Computed replacement series for an antibody Fv against LagD

The target was the Lactococcin-G-processing and transport ATP-binding protein LagD from Bacteroidales, possibly a single domain of it: MSFFPHYLQLDSMDCGPSCLRMIAKYYGRSYALQTLRDLSFITREGVSMLGISDAAESIGIHTQGVRITLEQLVNDILLPCILHYNQNHFVVFYKIKGKSSRVQKLLGKANSDSHFSTLNFQFFIADPAGQKYVMDLQLSTIRQVLKMF
The starting antibody Fv, with heavy chain (HC) and light chain (LC) each numbered sequentially from its own first residue: VH: QVQLVQSGAEVKETGESLNISCKVSGNSSTKSWISWVRQMPGNGLEWMGRIMLLYGIANYRPSFQGHVTISADKSTSTAYLQWRSLKASDTAMYYCARPTYIRVSPPQPGRVLDIWGQGTMVTVSS VL: EIVMTQSPLTLPVTPGAPASISCRSSQSLSWFYNTNLLDWYLQKPGQSPQLLIYLASIRFSGVPDRFSGSGSGTDFTLKISRVEAEDVGVYYCMQYTPSADFGQGTRLEIK

Predicted structure:
């Protein structure tokens, strides 16, 4: 079993609050899902990143919303963080495993050939709609990420 | 229609305690955040902190933490701003305000302070 | 905490003339979906603040179309195309995540 906590969402609208619940638990704080729903101003259409950010801040977790490549995420951000995935879904990135910790160095040389852009980074995801899983993601992909501090 | 109704003006002396209130009326919900905003005479607006009425969770601007207490009574949908010992520098107009989330449907968020109380004038003399 | 800096602090305007108010933030206010988390408020004499513009450029319901907002990142502008007597008051830019930070205010005066 991974050491990162996993909570299943109760309804499709709960993915944001469930992500925050997992992150709060990772930092040693237990919250009921309903509390996080209320703090995030959930509607029947779900929660925005702004609502999740508000809820996190209210319980002492500082957040910053950024549009970055996964490459920038690897170099600049402590995990865990929340990723806006597939338009209306949120997941938690909690671990990155790869062959090279020198991604910033390769990018600093500018044009890495396709050879380096295919470096194996495995992104460990806790998905409130399902199970934990691992993905190989393209480092150049732009993602909307809520950094957690 | 939601309204924020504040308690009346106060004239106090330095060292006295004070509790001013902000009641949410109309189609009220205890799932509301209420912010307190100070405006010293001739000066601009200063956000002091907020409280979530249902859970009593309060967040403070660091410069106000320890100087005021923000509290709530969820049974009456009322937020409070409290001083244990007033200073002359506490003379100001105090507003409460409530956020509204506009069209929370992804992807366009909107959070605004569009509902304001009428203000409570606090005058503290030496 | 984000420092919000407005200019000018006082703006005398001839009735019917345009007005422009600048707001600069110490940090980027850029958010998801190409939005910016900056709002504009007007406080008319003797009144509570009222919302004019949110997300940098969107007019709140009931706000006349002579008001417009623009800008991104750290630099924002509120414009009034033709100032009317009812526009007198103090204009504030503000950000809210989750501490709110107001600009110093710009007092608009009719000459």
């Amino acid at each position: 079993m991974s050491f990162f906590p996993h909570y299943l969402q109760l309804d499709s609208m709960d993915c944001g609050p469930s992500c925050l619940r997992m992150i709060a638990k990772y930092y040693g704080r237990s919250y009921a899902l309903q509390t996080l729903r209320d703090l995030s101003f959930i509607t029947r259409e779900g929660v925005s990143m702004l609502g999740i950010s508000d809820a996190a801040e209210s319980i002492g977790i500082h957040t910053q919303g950024v549009r970055i490549t996964l490459e920038q995420l690897v170099n600049d951000i402590l995990l865990p963080c929340i990723l806006h995935y597939n338009q209306n879904h949120f997941v938690v990135f909690y671990k990155i495993k790869g062959k090279s910790s020198r991604v910033q160095k390769l990018l600093g040389k500018a044009n890495s050939d396709s050879h380096f852009s295919t470096l194996n980074f495995q992104f460990f995801i806790a998905d409130p709609a399902g199970q934990k899983y691992v993905m190989d993601l393209q480092l150049s992909t732009i993602r909307q990420v809520l950094k957690m501090f | 229609q939601v309204q924020l109704v504040q308690s009346g003006a106060e004239v106090k002396e330095t060292g006295e305690s004070l509790n001013i209130s902000c009641k949410v009326s109309g189609n009220s919900s205890t799932k509301s955040w209420i912010s307190w905003v100070r405006q010293m005479p001739g000066n601009g607006l200063e956000w002091m902190g907020r409280i979530m009425l249902l859970y009593g969770i309060a967040n403070y601007r660091p410069s106000f933490q320890g100087h005021v207490t923000i509290s709530a009574d969820k049974s009456t949908s009322t937020a409070y701003l409290q001083w244990r010992s007033l200073k002359a520098s506490d003379t100001a107009m105090y507003y409460c305000a409530r956020p509204t989330y506009i069209r929370v449907s992804p992807p366009q968020p909107g959070r605004v302070l569009d509902i304001w109380g009428q203000g409570t004038m606090v005058t503290v003399s030496s | 905490e984000i420092v919000m800096t407005q200019s000018p602090l006082t703006l005398p305007v001839t009735p019917g003339a345009p007005a422009s108010i600048s707001c600069r933030s110490s940090q980027s206010l850029s958010w998801f979906y190409n939005t910016n988390l900056l709002d504009w408020y007007l406080q008319k004499p003797g009144q509570s603040p009222q919302l004019l513009i949110y997300l940098a450029s969107i007019r709140f319901s009931g706000v006349p179309d002579r008001f417009s907002g623009s800008g991104s990142g750290t630099d924002f502008t509120l414009k009034i195309s033709r100032v009317e007597a009812e526009d007198v008051g103090v204009y504030y830019c503000m950000q809210y995540t989750p501490s709110a930070d107001f600009g110093q205010g710009t007092r608009l005066e009719i000459k």
Every structure and every verdict on binding given here was computed by a predictor, and none was measured.

The first round made one replacement in the starting design, which served as the parent, meaning the best design so far. This was HC S105T, in CDR-H3, where Ser105 hydrogen-bonded to target Glu45. Predicted binding affinity following S105T turned out unchanged, and the parent was kept. Thr105 made no lasting contact with the target, so the lost hydrogen bond had probably contributed little.

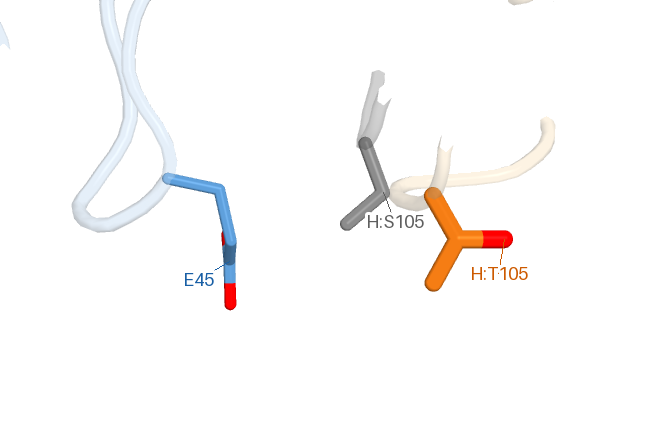
Close-up of HC S105T, with the old side chain in gray, the new one in orange and target Glu45 in blue. Throughout, dashed lines are the polar contacts of just the one model drawn; some don't hold up in repeat predictions, and the text doesn't count them.

The next round tested HC G110S, also in CDR-H3. Gly110 only grazed target Leu50. With G110S, the complex was predicted to stay intact as before, and the parent was retained. Ser110 found no stable partner on the target, and LC Tyr33 no longer packed against target His84. A small polar side chain probably had little to offer beside a leucine.

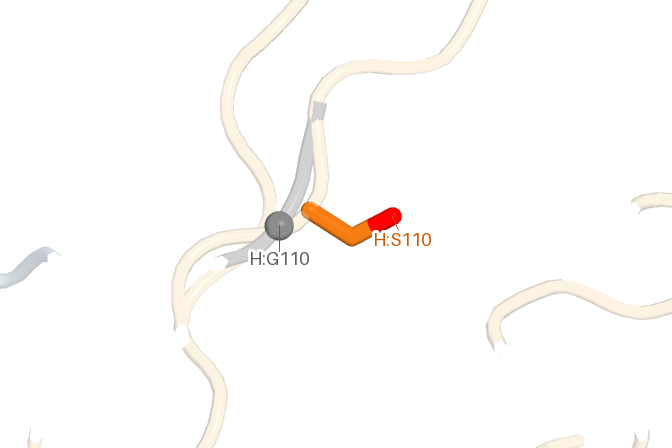
Close-up of HC G110S, with no target residue close enough to be drawn.

LC Y33M followed, in CDR-L1. Tyr33 hydrogen-bonded to target His84 and packed against His84 and Gln144. The Y33M variant was predicted to bind the target about as tightly as the parent, which stayed in place. Met33 merely came near target Arg67, and LC Phe32 lost its packing on Val145. In exchange, LC Trp31 packed on target Ser53 and LC Leu37 on Leu50, which may have offset the loss.

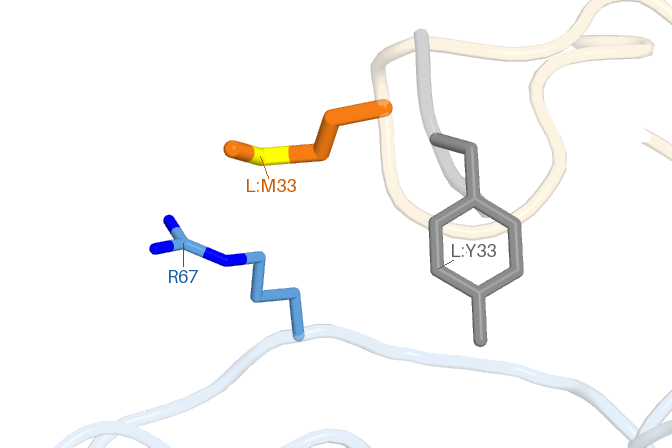
Close-up of LC Y33M, with the old binder laid onto the new pose and target Arg67 drawn.

Two replacements were then combined, HC Y101R and LC F32I. Tyr101, in CDR-H3, packed on target Phe41 and Gly51 and hydrogen-bonded to Asp54. Phe32, in CDR-L1, lay against target Met49, Gly65, Val66, Gln144 and Val145. Following the pair, the complex with the target was predicted to be equally stable, so neither was carried forward. Arg101 still packed on Phe41 and hydrogen-bonded to the backbone of Phe41 and Ile42. Ile32 kept all of its predecessor's contacts except Val145, presumably because it too is hydrophobic.

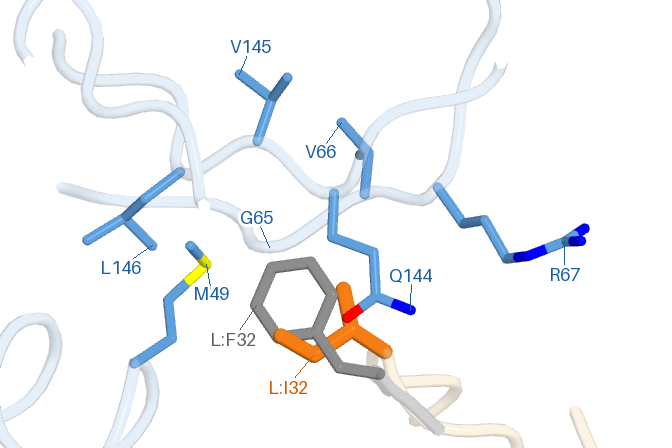
Close-up of LC F32I, with target Met49, Gly65, Val66, Arg67, Gln144, Val145 and Leu146 drawn.

Position 32 of the light chain was revisited with F32N, paired with HC I57W. Ile57, in CDR-H2, packed on target Leu39 and Ser58, while Phe32 had the contacts just described. The combination was predicted to be a severe setback, and the parent was kept. No reliable pose emerged, so the new contacts are unknown. Polar Asn32 probably suited the hydrophobic surroundings of Met49 and Val66 poorly, but the bulkier Trp57 could equally have been at fault.

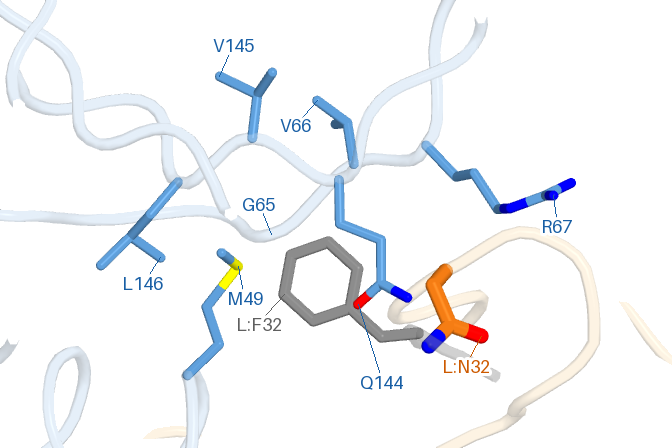
Close-up of LC F32N, with target Met49, Gly65, Val66, Arg67, Gln144, Val145 and Leu146 drawn.

The following round joined HC R50T to HC Y101R. Arg50, in CDR-H2, formed a salt bridge with target Asp54, to which Tyr101 also hydrogen-bonded while packing on Phe41 and Gly51. Predicted binding affinity following the two replacements turned out far lower, and the parent stood. The model gave no trustworthy placement. Since Y101R had been tolerated beside F32I, the loss of positive charge opposite Asp54 was the likelier cause, though the pair was never separated.

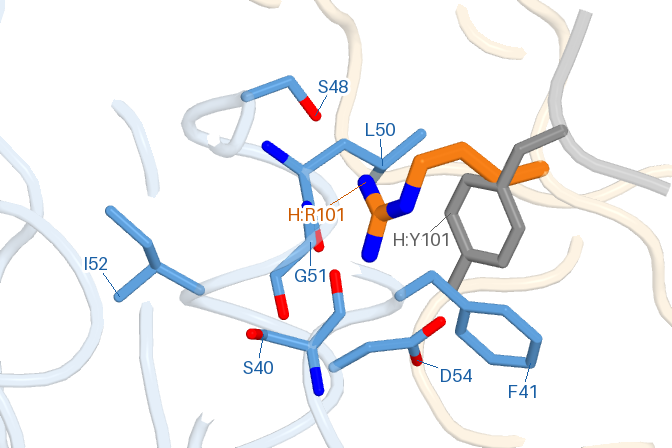
Close-up of HC Y101R, laid onto the earlier design's pose, with target Ser40, Phe41, Ser48, Leu50, Gly51, Ile52 and Asp54 drawn.

Two further CDR-H2 residues were replaced together, HC M52E and HC Y55K. Met52 packed on target Asp38 and Leu39; Tyr55 packed on Thr35 and Asp38 and hydrogen-bonded to Asp38. Owing to these replacements, the complex was predicted to weaken greatly, and the parent was retained. Again the pose was too uncertain to read. Glu52 would have brought a negative charge towards Asp38, a plausible source of repulsion, but the effect of Lys55 could not be isolated.

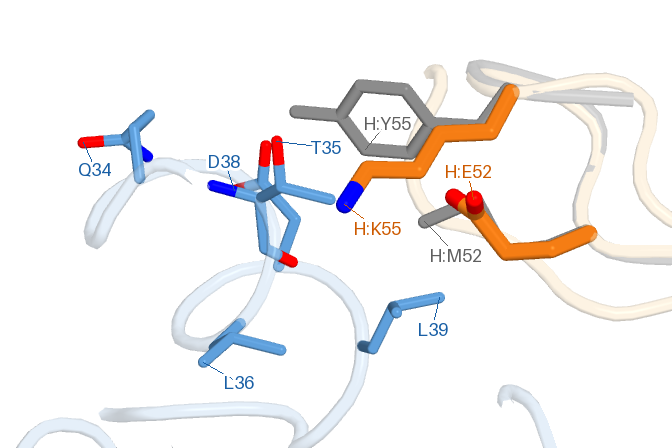
Close-up of HC Y55K and HC M52E, laid onto the earlier design's pose, with target Gln34, Thr35, Leu36, Asp38 and Leu39 drawn.

HC W33V and HC S105Y came next. Trp33, in CDR-H1, packed on target Leu39, Phe41 and Ser58, and Ser105 hydrogen-bonded to Glu45. The double variant was predicted to bind the target about as tightly as the parent, which remained unchanged. Val33 touched only Phe41, Tyr105 had no settled contact, and the salt bridge between HC Arg50 and Asp54 disappeared. So many losses without a penalty are not explained by the contacts.

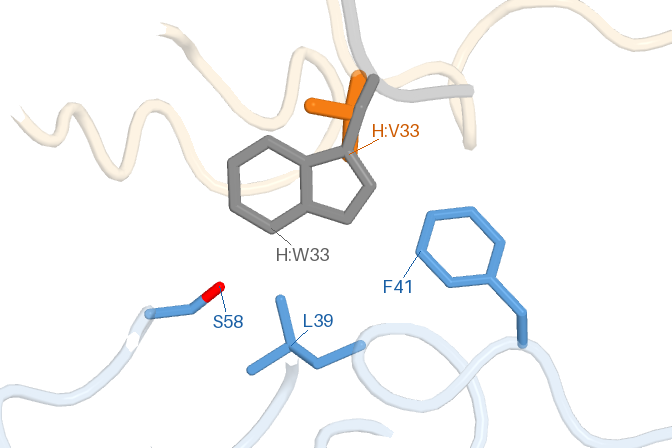
Close-up of HC W33V, with target Leu39, Phe41 and Ser58 drawn.

HC P106I addressed CDR-H3 again. Pro106 made only glancing contact with target Glu45, Val47, Gln87 and Asn88. Following P106I, the complex with the target was predicted to be more stable, and the replacement was carried into a new parent. Ile106 itself had no steady contact. HC Gln108 now packed on Leu50 and LC Trp31 on Ser53, while LC Tyr33 ceased to pack on His84. Any benefit was therefore probably indirect, perhaps through a shift in the loop once proline's rigidity was gone.

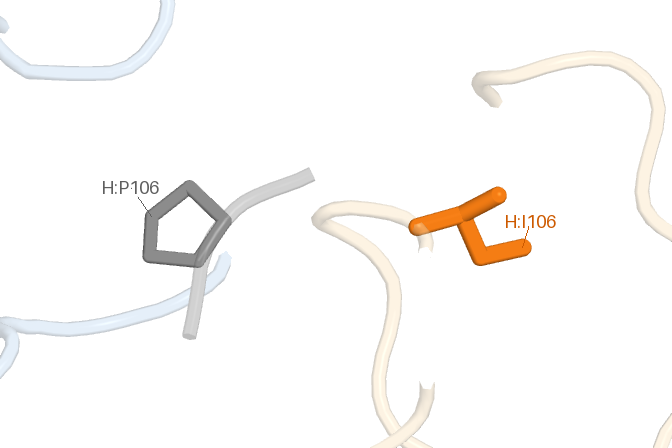
Close-up of HC P106I, with the old binder laid onto the new pose and no target residue close enough to be drawn.

On that parent, HC Y101F was combined with HC S105T. Tyr101 now packed on target Phe41, Leu50 and Gly51 and hydrogen-bonded to Asp54; Ser105 had no steady contact. The pair was predicted to be an improvement, and both replacements were carried forward. Phe101 kept the packing and gave up the hydrogen bond, and Thr105 remained without a partner. HC Met52 lost its packing on Asp38, and HC Gln108 lost Leu50. A purely hydrophobic ring may have suited Phe41 and Leu50 better, although the two changes were not tested apart.

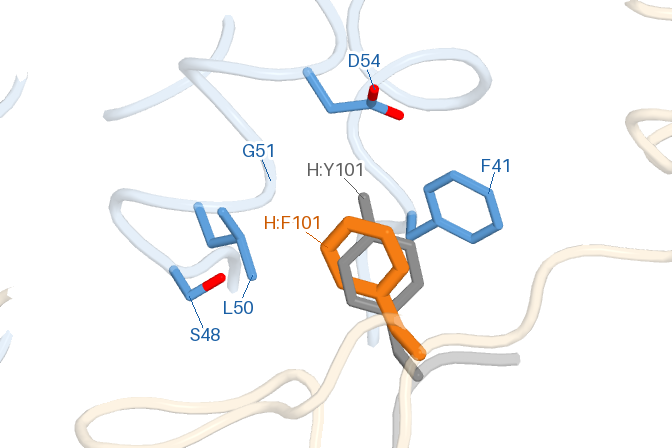
Close-up of HC Y101F, with target Phe41, Ser48, Leu50, Gly51 and Asp54 drawn.

HC Y55M and HC R111H were introduced together. Tyr55 packed on target Thr35 and Asp38 and hydrogen-bonded to Asp38; Arg111, in CDR-H3, packed on Leu50 and Asp54 and formed a salt bridge with Asp54. Predicted binding affinity following the two turned out far lower, and the parent was kept. No dependable pose was obtained. Both replacements weakened the means of pairing with an acidic residue, which may explain the drop, but their shares are unknown.

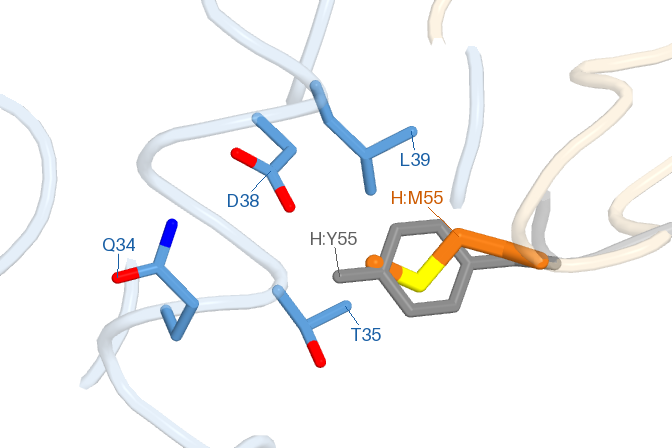
Close-up of HC Y55M, with target Gln34, Thr35, Asp38 and Leu39 drawn.

HC W33H was paired with LC P98Y. Trp33 packed on target Leu39, Phe41 and Ser58, and Pro98, in CDR-L3, on Glu57. Owing to this pair, the complex was predicted to weaken greatly, leaving the parent in place. His33 kept only Phe41, whereas Tyr98 still packed on Glu57. Elsewhere HC Ile57 packed on Ser58, HC Asn59 hydrogen-bonded to the backbone of Glu57, and LC Tyr33 packed on His84. Polar His33 was perhaps a poor match for Leu39 and Phe41, but the contacts do not account for so large a fall.

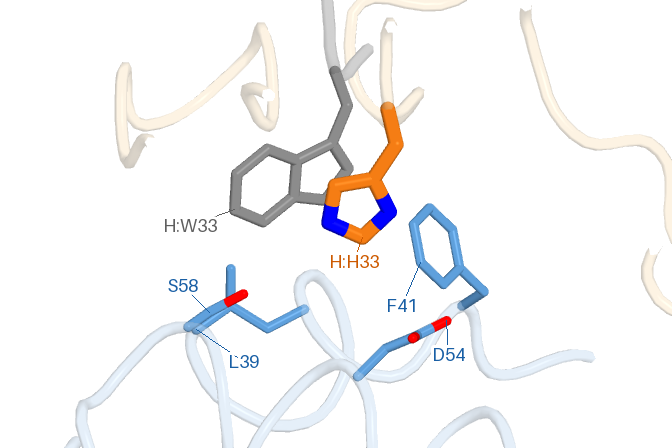
Close-up of HC W33H, with target Leu39, Phe41, Asp54 and Ser58 drawn.

HC F101Y restored the original residue at that position, together with LC P98D. Phe101 packed on target Phe41, Leu50 and Gly51, and Pro98 on Glu57. This variant was predicted to bind the target less tightly than the parent, which was retained. Tyr101 regained the hydrogen bond to Asp54 but packed only on Phe41. Asp98 sat near Glu57 and packed on His62; LC Tyr33 gained packing on His84, and HC Trp33 lost Leu39. Repulsion between Asp98 and Glu57 may have contributed, alongside the reduced packing at 101.

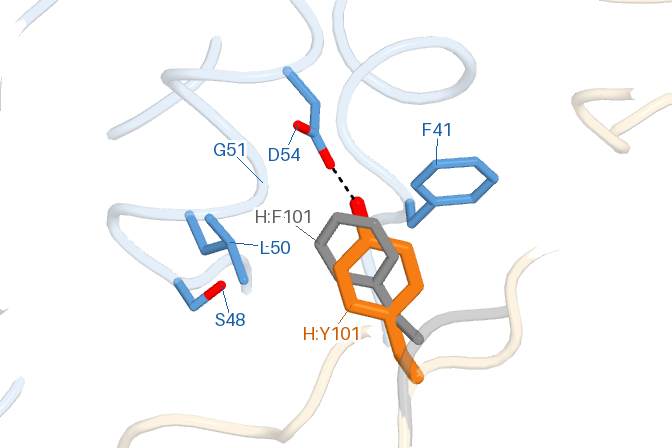
Close-up of HC F101Y, with target Phe41, Ser48, Leu50, Gly51 and Asp54 drawn.

HC M52F and HC P99E were tried together. Met52 packed on target Leu39, and Pro99, in CDR-H3, grazed Phe41. Following the two replacements, the complex with the target was predicted to be more stable, and both entered the new parent. Phe52 packed on Asp38 as well as Leu39, while Glu99 lay near Asp54, a like charge. LC Tyr33 lost its hydrogen bond to His84. The larger aromatic side chain at 52 was the more plausible source of the gain, though this was not isolated.

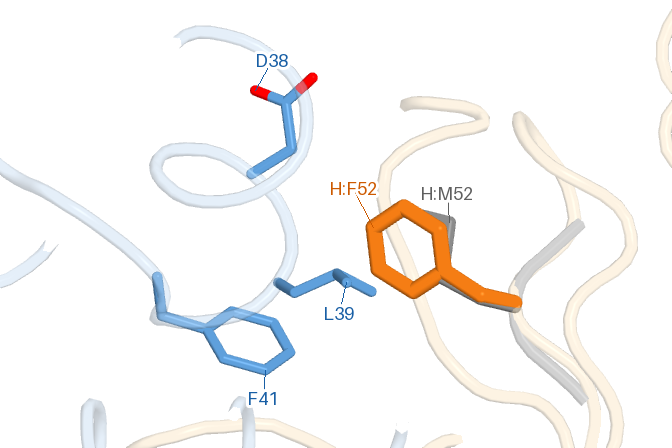
Close-up of HC M52F, with target Asp38, Leu39 and Phe41 drawn.

HC P107E was then made alone. Pro107, in CDR-H3, had no steady contact with the target. The replacement was predicted to be a setback, and the parent was kept. Glu107 only brushed His84. HC Arg103 gained a hydrogen bond to Thr43 and HC Pro109 packed on Leu50, while LC Trp31 lost Ser53. These contacts do not explain the decline.

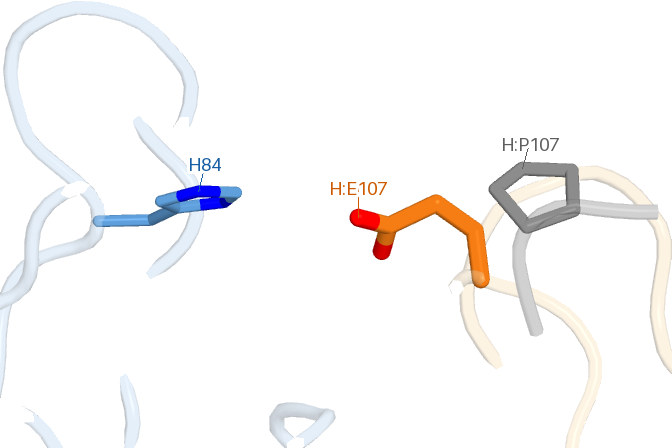
Close-up of HC P107E, with target His84 drawn.

HC R111Y was combined with LC W31N. Arg111 packed on target Leu50 and Asp54 and held its salt bridge to Asp54; Trp31, in CDR-L1, packed on Met49, Leu50, Ser53 and Gly65. Predicted binding affinity following the pair turned out far lower, and the parent stood. The binder adopted a different pose, in which Tyr111 packed on Arg29 and hydrogen-bonded to the backbone of Ile59, and Asn31 hydrogen-bonded to the backbone of Tyr27. Losing a charge partner for Asp54 and a large hydrophobic surface together may have undone the original placement.

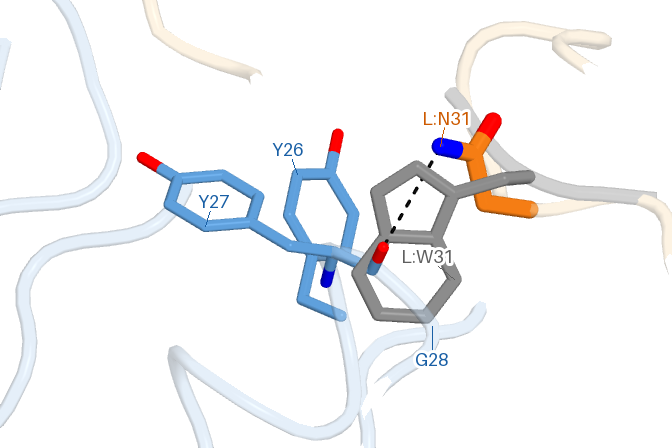
Close-up of LC W31N, with the old binder laid onto the new pose and target Tyr26, Tyr27 and Gly28 drawn.

The best design was thus the parent carrying HC M52F, P99E, Y101F, S105T and P106I, predicted to bind far better than the starting antibody: VH: QVQLVQSGAEVKETGESLNISCKVSGNSSTKSWISWVRQMPGNGLEWMGRIFLLYGIANYRPSFQGHVTISADKSTSTAYLQWRSLKASDTAMYYCARETFIRVTIPQPGRVLDIWGQGTMVTVSS VL: EIVMTQSPLTLPVTPGAPASISCRSSQSLSWFYNTNLLDWYLQKPGQSPQLLIYLASIRFSGVPDRFSGSGSGTDFTLKISRVEAEDVGVYYCMQYTPSADFGQGTRLEIK

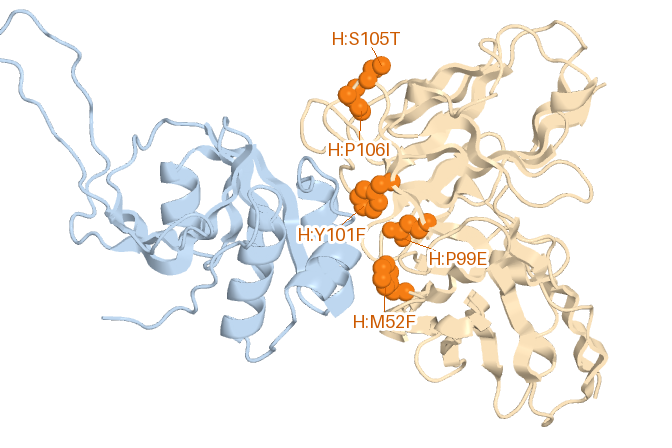
The whole final complex, with the target in pale blue, the binder in pale orange and the side chains that differ from the start as orange spheres.

Taken together, the predictions favored a binder that meets this target with hydrophobic side chains flanked by positive charge. On the heavy chain, an aromatic residue at 52 appeared to suit Asp38 and Leu39, and Phe101 suited Phe41, Leu50 and Gly51. Tyr55 was best left to pack and hydrogen-bond at Asp38, and Ile57 to cover Leu39, although both were tested only in pairs. Arginines at 50 and 111 faced Asp54, and every pair that replaced either one fared much worse; even so, one variant lost the Arg50 salt bridge without a predicted penalty. Lys31, which paired with Asp38, was never varied. At 33, Trp was kept; Val was tolerated, but His appeared in a much weaker pair.

On the light chain, the predictions favored large hydrophobic side chains at 31 and 32, against Met49, Gly65 and their neighbors. Ile was tolerated at 32, whereas Asn at either position accompanied a large loss. Tyr33 could be replaced by Met at no predicted cost. Pro98 was best kept beside Glu57.

Added acids called for caution, particularly near Asp38 and Glu57, although Glu99 was accepted near Asp54 in the best design. Residues 106 and 107 showed that CDR-H3 positions with little or no contact could still shift the prediction, in either direction, so they merit testing one at a time.